# Substitutions in a nanobody directed at GTPase Obg

The target was the Obg domain of GTPase Obg from *Prochlorococcus marinus*.

Target sequence: MQFIDQANIILKAGKGGNGIVSFRREKFVPAGGPSGGNGGKGGSIILVADNNLQTLLDFKFNREIFAKDGFKGGPNKRSGASGENTILKVPCGTEVRDVHTGIILGDLTIDKQSLTIAHGGRGGHGNAYYLSNQNRAPESFTEGQEGEIWEVQLELKLL

Starting nanobody, numbered sequentially along the chain: QVQLQESGGGLVQAGGSLRLSCAASGTTFRLYTLGWYRQAPGKERELVASIGSDGSTNYADSVKGRFTISRDNAKNTVYLQMNSLKPEDTAVYYCAVLRGPSSIDNARNTYWGQGTQVTVSS

Co-folded model of the target and the binder:
Amino acid sequence: MQFIDQANIILKAGKGGNGIVSFRREKFVPAGGPSGGNGGKGGSIILVADNNLQTLLDFKFNREIFAKDGFKGGPNKRSGASGENTILKVPCGTEVRDVHTGIILGDLTIDKQSLTIAHGGRGGHGNAYYLSNQNRAPESFTEGQEGEIWEVQLELKLL
Amino acid sequence: QVQLQESGGGLVQAGGSLRLSCAASGTTFRLYTLGWYRQAPGKERELVASIGSDGSTNYADSVKGRFTISRDNAKNTVYLQMNSLKPEDTAVYYCAVLRGPSSIDNARNTYWGQGTQVTVSS
Repeated sequence: MQFIDQANIILKAGKGGNGIVSFRREKFVPAGGPSGGNGGKGGSIILVADNNLQTLLDFKFNREIFAKDGFKGGPNKRSGASGENTILKVPCGTEVRDVHTGIILGDLTIDKQSLTIAHGGRGGHGNAYYLSNQNRAPESFTEGQEGEIWEVQLELKLL
Repeated sequence: QVQLQESGGGLVQAGGSLRLSCAASGTTFRLYTLGWYRQAPGKERELVASIGSDGSTNYADSVKGRFTISRDNAKNTVYLQMNSLKPEDTAVYYCAVLRGPSSIDNARNTYWGQGTQVTVSS
């Protein structure tokens, strides 16, 4: 009987953080210069081959994997922190396949080889980003972008 | 496989309203960003509205204030409430399940419904 290690999992990367609207306080100006910073990037999901692993058992019971969202922007043009990446260790010889299309997304064959499957979303822009000669007090911001989501089959290939 | 079925299209007079529905199956609906796109004859498909898993929404400028996207994760259904319809809203409307940012450039990583026709008479 062959040992076939397979697991279907969902990988959802983090959303980018929102930009914010902020202005510097100025005593004689109704709205000071724009100071809202951009949001941080969402965390990605990264698979890393590990030659000390021989099974996909960890993924049989933990099938929804998330990375952290990026943080919102801050005042004084402070960018939000990036969300923490999520690292998944898999055995060497693990193939990654999109469940819905069957397309192979990658093959992790060498110890410590890494593959980013789900990319975190881009941070949004704060109002400081929109400063222009035509708009000296912008009140616009953008939300962070959604991170990628992939439903994948992990398969340990026996050669 | 992901399957999407739109309903609720039809013919309506300008100023009228329609509500589109899209039922999804074959995926973990609650985790995805959902969108409505539209395509008029001879034009490229464009984003109308999207709603993220966290409920955040995005709208095309041409529909802001008139259209509302919503989702019901218990029913695996996404909705588009279209108010104050104009003849230029005439198009085939497509439901979409997105694996990334809501843009037309992400079409290869998007699951599409068959579309429902919306026709707005003047």

However plausible they seem, all structures and binding effects here were computed, not measured.

## Alanine in place of Tyr32

Predicted binding deteriorated sharply with alanine in place of the binder's Tyr32. This CDR1 tyrosine had rested against target Ile149 and Glu151 and hydrogen-bonded to the glutamate, whereas alanine only grazed Ile149. Binder Leu31 and Ser53 also lost contacts, suggesting that the tyrosine helped seat the surrounding loops. The starting sequence remained the best design so far.

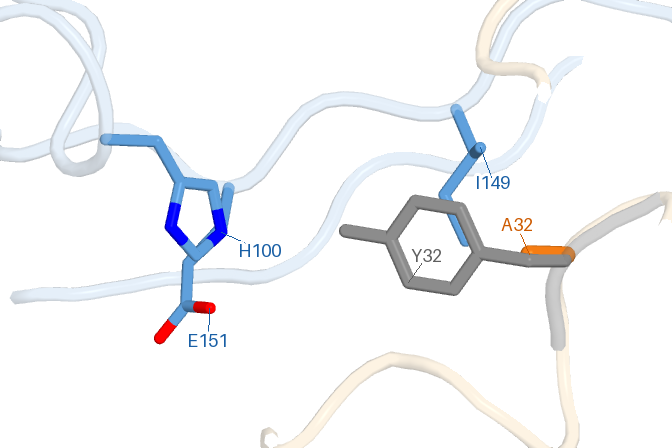
Alanine (orange) in place of Tyr32 (gray), with target His100, Ile149 and Glu151 (blue). Throughout, dashed lines are the polar contacts of just the one model drawn; only those that persist from model to model count as bonds in the text.

## Leucine in place of Gly26

For leucine in place of CDR1 Gly26, the prediction was that binding went up. Glycine had brushed target His100, and leucine brushed both His100 and Glu151, while binder Thr28 settled against Glu151. Such light contacts explained little, though replacing a flexible glycine may have steadied the loop. This mutant became the best design so far.

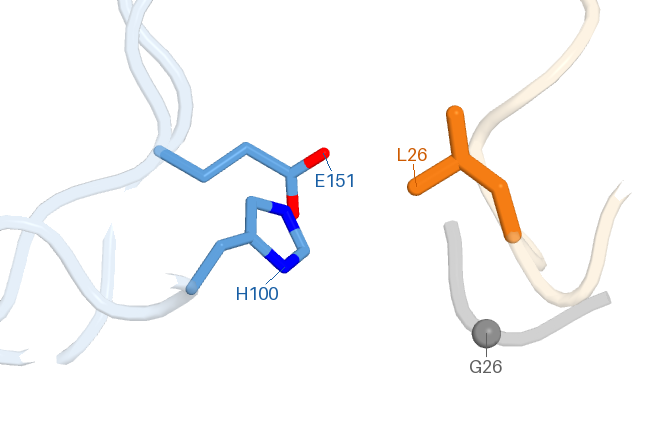
Leucine in place of Gly26, with target His100 and Glu151.

## Phenylalanine in place of Arg99

With phenylalanine in place of CDR3 Arg99, the binder was expected to bind far less tightly. Arginine had formed a salt bridge with target Asp98 and lain against Trp150. Phenylalanine kept the backbone hydrogen bond to target Ile149, but leaned on His100 and Ile149 instead, and binder Thr28 lost its hold on Glu151. A wholly nonpolar ring may have suited this partly polar site poorly. Arg99 stayed.

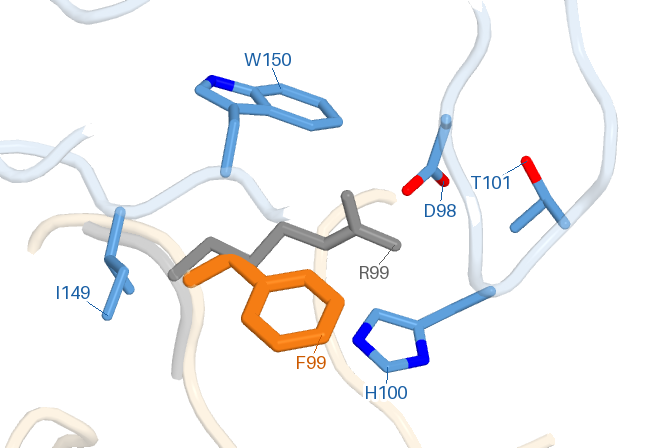
Phenylalanine in place of Arg99, with target Asp98, His100, Thr101, Ile149 and Trp150.

## Phenylalanine in place of Tyr32

Modelled binding weakened with phenylalanine in place of Tyr32. The ring still met target Ile149 and also reached Ile10, but without a hydroxyl it lost the hydrogen bond to Glu151. Since alanine had cost more, both ring and hydroxyl probably contributed. Tyrosine was kept.

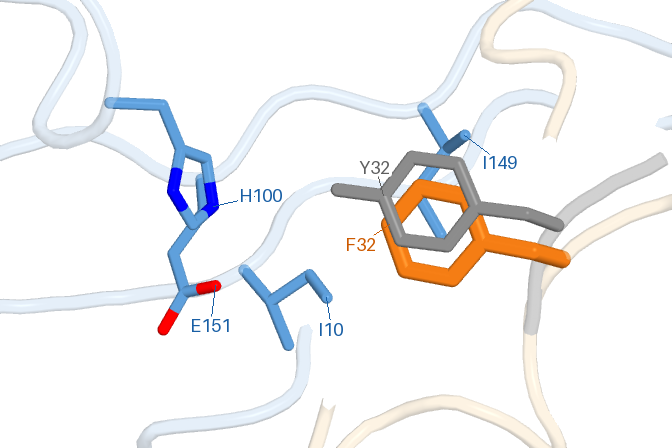
Phenylalanine in place of Tyr32, with target Ile10, His100, Ile149 and Glu151.

## Glutamine in place of Arg30, asparagine in place of Leu31

The forecast for Gln30 with Asn31 in CDR1 was a steep fall in binding. Arg30 had paired with target Glu64, while Leu31 had covered Ile10, Phe66 and Ile149 and hydrogen-bonded through its backbone to Lys12. The mutant could not be placed reliably on the target. A polar amide may have been ill suited to that hydrophobic patch, but the substitutions were not tested separately. Neither was kept.

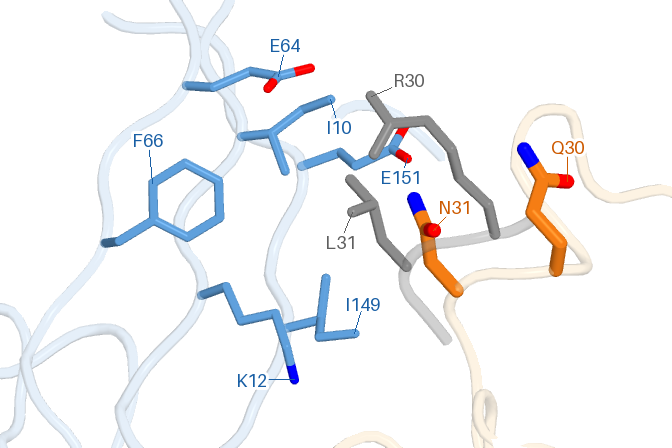
Glutamine in place of Arg30 and asparagine in place of Leu31, with target Ile10, Lys12, Glu64, Phe66, Ile149 and Glu151.

## Histidine in place of Arg30, glutamate in place of Leu31

Carrying His30 and Glu31, the binder was expected to hold the target much more weakly. Again no dependable binding arrangement emerged. Glutamate would have brought a negative charge to the hydrophobic patch, near target Glu64, while the mostly neutral histidine removed a positive one. Either could have contributed, and both were discarded.

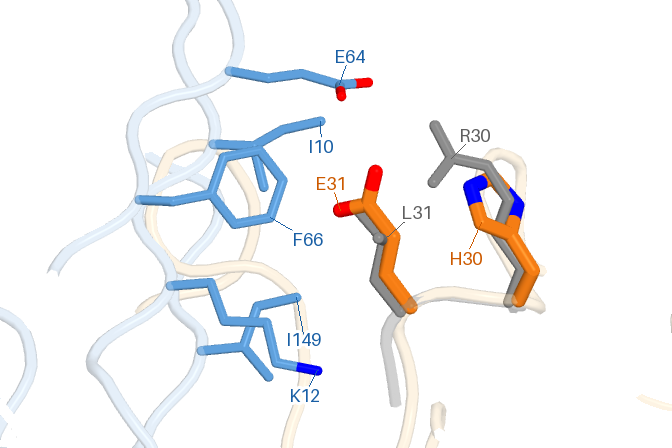
Histidine in place of Arg30 and glutamate in place of Leu31, laid onto the earlier design's pose, with target Ile10, Lys12, Glu64, Phe66 and Ile149.

## Lysine in place of Leu26, histidine in place of Thr33

Computed binding deteriorated greatly after Lys26 and His33 entered CDR1. Threonine had only skimmed target Glu146, whereas histidine pressed against it and hydrogen-bonded to the Gly147 backbone. However, lysine found no lasting partner, binder Thr28 let go of Glu151, and binder Leu31 left Ile149. The new contacts may have come at the price of displacing the loop. Leu26 and Thr33 stayed.

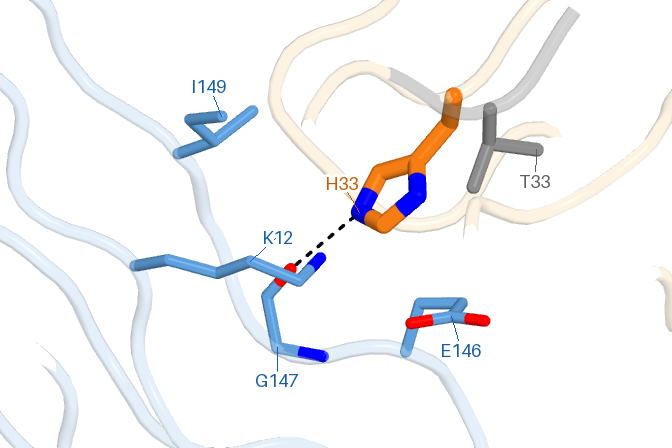
Histidine in place of Thr33, with target Lys12, Glu146, Gly147 and Ile149.

## Serine in place of Gly52

For serine in place of CDR2 Gly52, predicted binding was essentially flat. Both residues made only glancing contact with target Glu146, so the small side chain apparently fitted without adding anything useful. Glycine was retained.

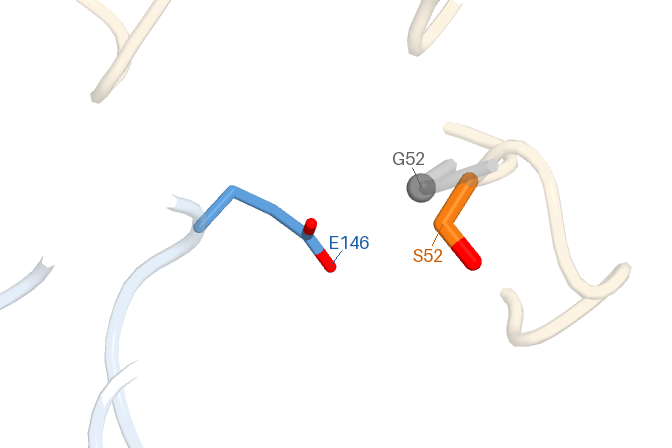
Serine in place of Gly52, with target Glu146.

## Serine in place of Asp54, histidine in place of Arg99

With Ser54 in CDR2 and His99 in CDR3, the binder was expected to bind more tightly. Asp54 had formed a salt bridge with target Lys15 but sat close to the like-charged Glu146. Serine lay against Lys15 and hydrogen-bonded to Glu146 through side chain and backbone. Binder Ser53 and Ser56 gained hydrogen bonds to target Glu146 and Glu143, respectively, although Ser56 lost its bond to Lys15 and binder Leu31 lost contact with Ile10 and its backbone bond to Lys12.

Histidine gave up the salt bridge to target Asp98, kept the Trp150 contact and the backbone bond to Ile149, and added a side-chain hydrogen bond to the Ile149 backbone. Relief of repulsion and new hydrogen bonds may have outweighed the lost salt bridges, though neither substitution could be credited alone. This mutant became the best design so far.

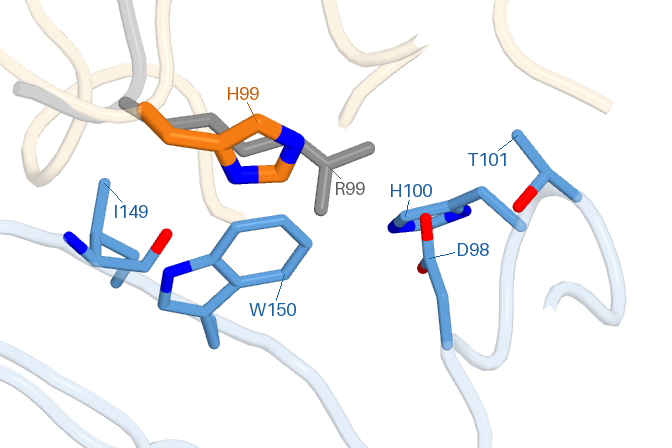
Histidine in place of Arg99, with target Asp98, His100, Thr101, Ile149 and Trp150.

## Valine in place of Thr28 and Ile104, alanine in place of Ser102 and Thr110

Predicted binding improved with Val28, Ala102, Val104 and Ala110 together. In CDR1, valine preserved threonine's packing against target Ile10 and Glu151 without its hydrogen bond to Glu151. Binder Leu26 now rested on target His100, and Leu31 regained its backbone bond to Lys12. The other positions, all in CDR3, had no persistent contact with the target before or after, so the source of the gain was uncertain. All were carried forward in the best design so far.

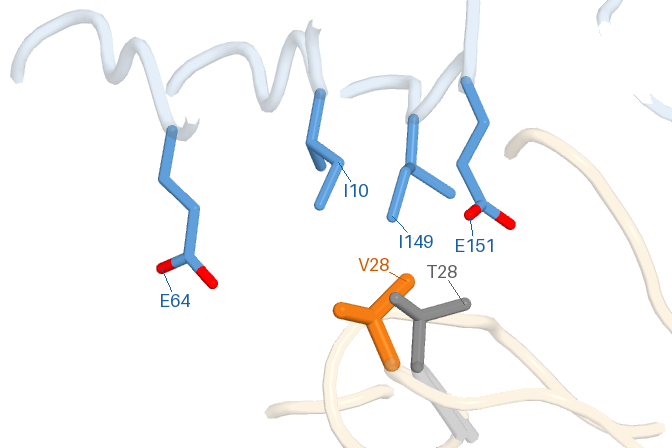
Valine in place of Thr28, with target Ile10, Glu64, Ile149 and Glu151.

## Phenylalanine in place of Leu31, asparagine in place of Tyr32, histidine in place of Ser54, methionine in place of His99

The prediction for Phe31, Asn32, His54 and Met99 together was that binding dropped far. No trustworthy complex was obtained. The original residues had engaged target Phe66, Glu146, Ile149, Trp150 and Glu151, so all three binding loops were altered at points of contact, and no single cause could be isolated. The mutant was set aside.

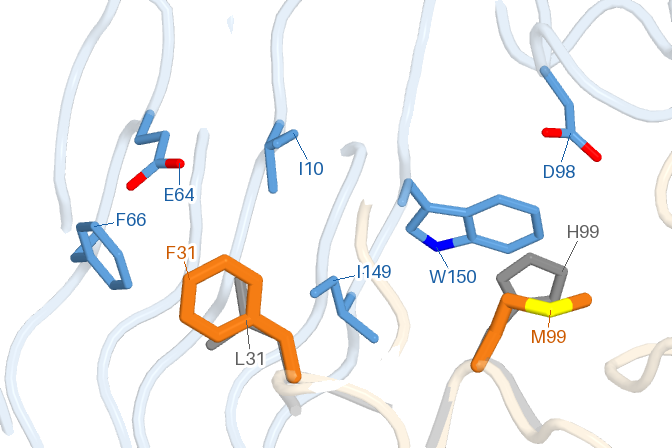
Phenylalanine in place of Leu31 and methionine in place of His99, with target Ile10, Glu64, Phe66, Asp98, Ile149 and Trp150.

## Lysine in place of Arg30

With lysine in place of Arg30, the binder was expected to bind about as tightly. Lysine kept the positive charge but neither reproduced the salt bridge to target Glu64 nor found another stable partner. That bridge therefore seemed dispensable, pointing indirectly to Leu31 in the earlier paired substitutions, although charge at position 30 might still have mattered. Arginine stayed.

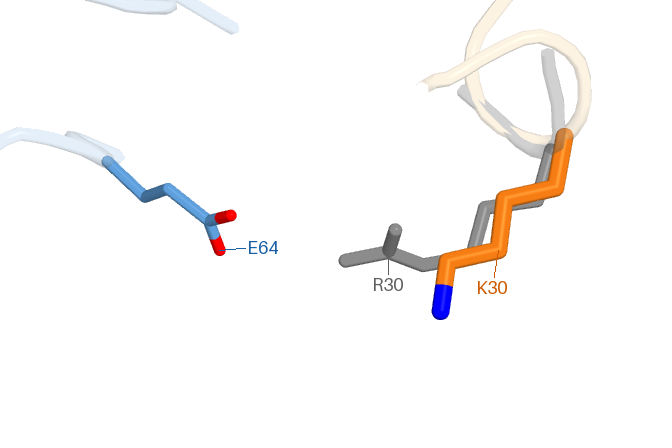
Lysine in place of Arg30, with target Glu64.

## Proline in place of Leu31, asparagine in place of Tyr111

Modelled binding deteriorated severely with Pro31 and Asn111, and the mutant's position on the target was uncertain. Proline lacks a backbone amide hydrogen and could have distorted CDR1 where leucine met target Lys12, Phe66 and Ile149. In CDR3, asparagine removed a tyrosine that had hydrogen-bonded to target Asp98 and lain across His100 and Thr101. Either loss could have mattered, and neither substitution was kept.

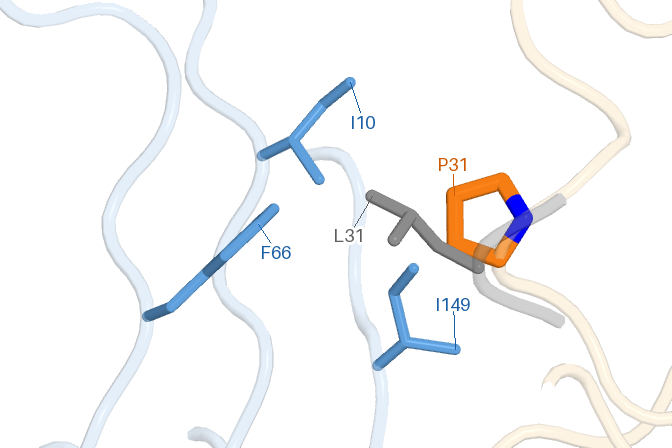
Proline in place of Leu31, with target Ile10, Phe66 and Ile149.

## Histidine in place of Arg30, tyrosine in place of Leu31, arginine in place of Gly52, tryptophan in place of His99

For His30, Tyr31, Arg52 and Trp99 together, computed binding was far down. Histidine lost the salt bridge to target Glu64, while tyrosine hydrogen-bonded to that glutamate but lost the backbone bond to Lys12. Arginine paired with target Glu143, yet approached the positive Lys15. Tryptophan kept the Trp150 contact but forfeited the hydrogen bonds to Ile149. Binder Val28 and Tyr32 also stopped packing against Glu151, suggesting that the added bulk had shifted the interface. The mutant was dropped.

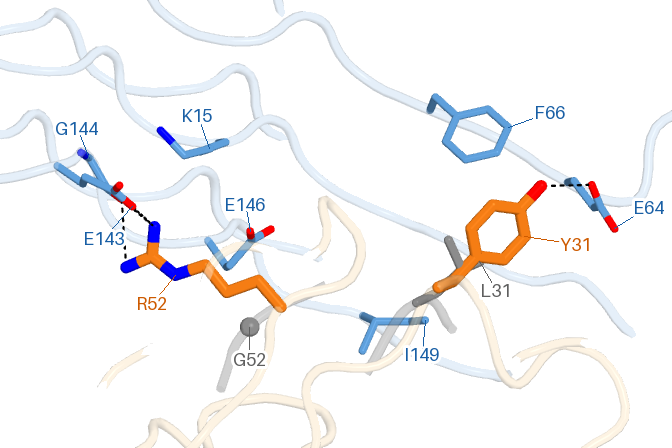
Tyrosine in place of Leu31 and arginine in place of Gly52, with target Lys15, Glu64, Phe66, Glu143, Gly144, Glu146 and Ile149.

## Methionine in place of Leu98, phenylalanine in place of His99

With Met98 and Phe99 in CDR3, the binder was expected to bind less tightly. Methionine, like leucine, scarcely reached target Ile149. Phenylalanine retained the Trp150 contact and the backbone bond to Ile149 but could not supply histidine's side-chain hydrogen bond. Binder Leu26, Ser53 and Tyr111 also lost contacts. The result agreed with a preference for polarity at position 99, though methionine's share was unknown. Neither substitution was kept.

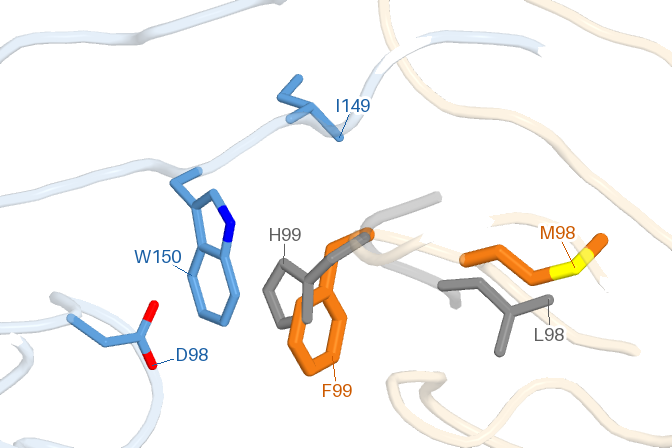
Methionine in place of Leu98 and phenylalanine in place of His99, with target Asp98, Ile149 and Trp150.

## The final design and what the predictions favored

The best design overall carried Leu26, Val28, Ser54, His99, Ala102, Val104 and Ala110. It was predicted to bind far better than the starting nanobody, with a confidently modelled interface.

Final sequence: QVQLQESGGGLVQAGGSLRLSCAASLTVFRLYTLGWYRQAPGKERELVASIGSSGSTNYADSVKGRFTISRDNAKNTVYLQMNSLKPEDTAVYYCAVLHGPASVDNARNAYWGQGTQVTVSS

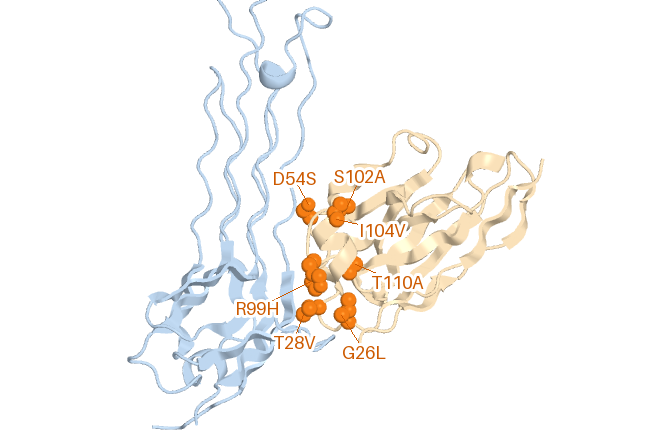
The final complex, with the target in pale blue, the binder in pale orange and side chains that differ from the start as orange spheres.

The predictions favored a binder centered on the target strand running from Ile149 to Glu151. The clearest preference was for tyrosine at binder position 32, with its ring against Ile149 and its hydroxyl toward Glu151. Position 99 appeared to need a side chain capable of hydrogen bonding, such as histidine, that could lie against Trp150 while its backbone paired with Ile149. Leucine at 31 suited the hydrophobic surface of target Phe66 and Ile149, and tyrosine at 111 suited Asp98, His100 and Thr101, although neither was replaced alone.

Around this core, leucine was favored over glycine at binder position 26. Valine at 28 and a small, neutral serine at 54, between target Lys15 and Glu146, each belonged to a favorable combination. Position 30 tolerated lysine, and position 52 tolerated serine. The predictions argued against removing the ring or hydroxyl of Tyr32, placing phenylalanine at 99, or replacing several core residues at once, and, less directly, against disturbing Leu31 or adding bulk at 33 and 52.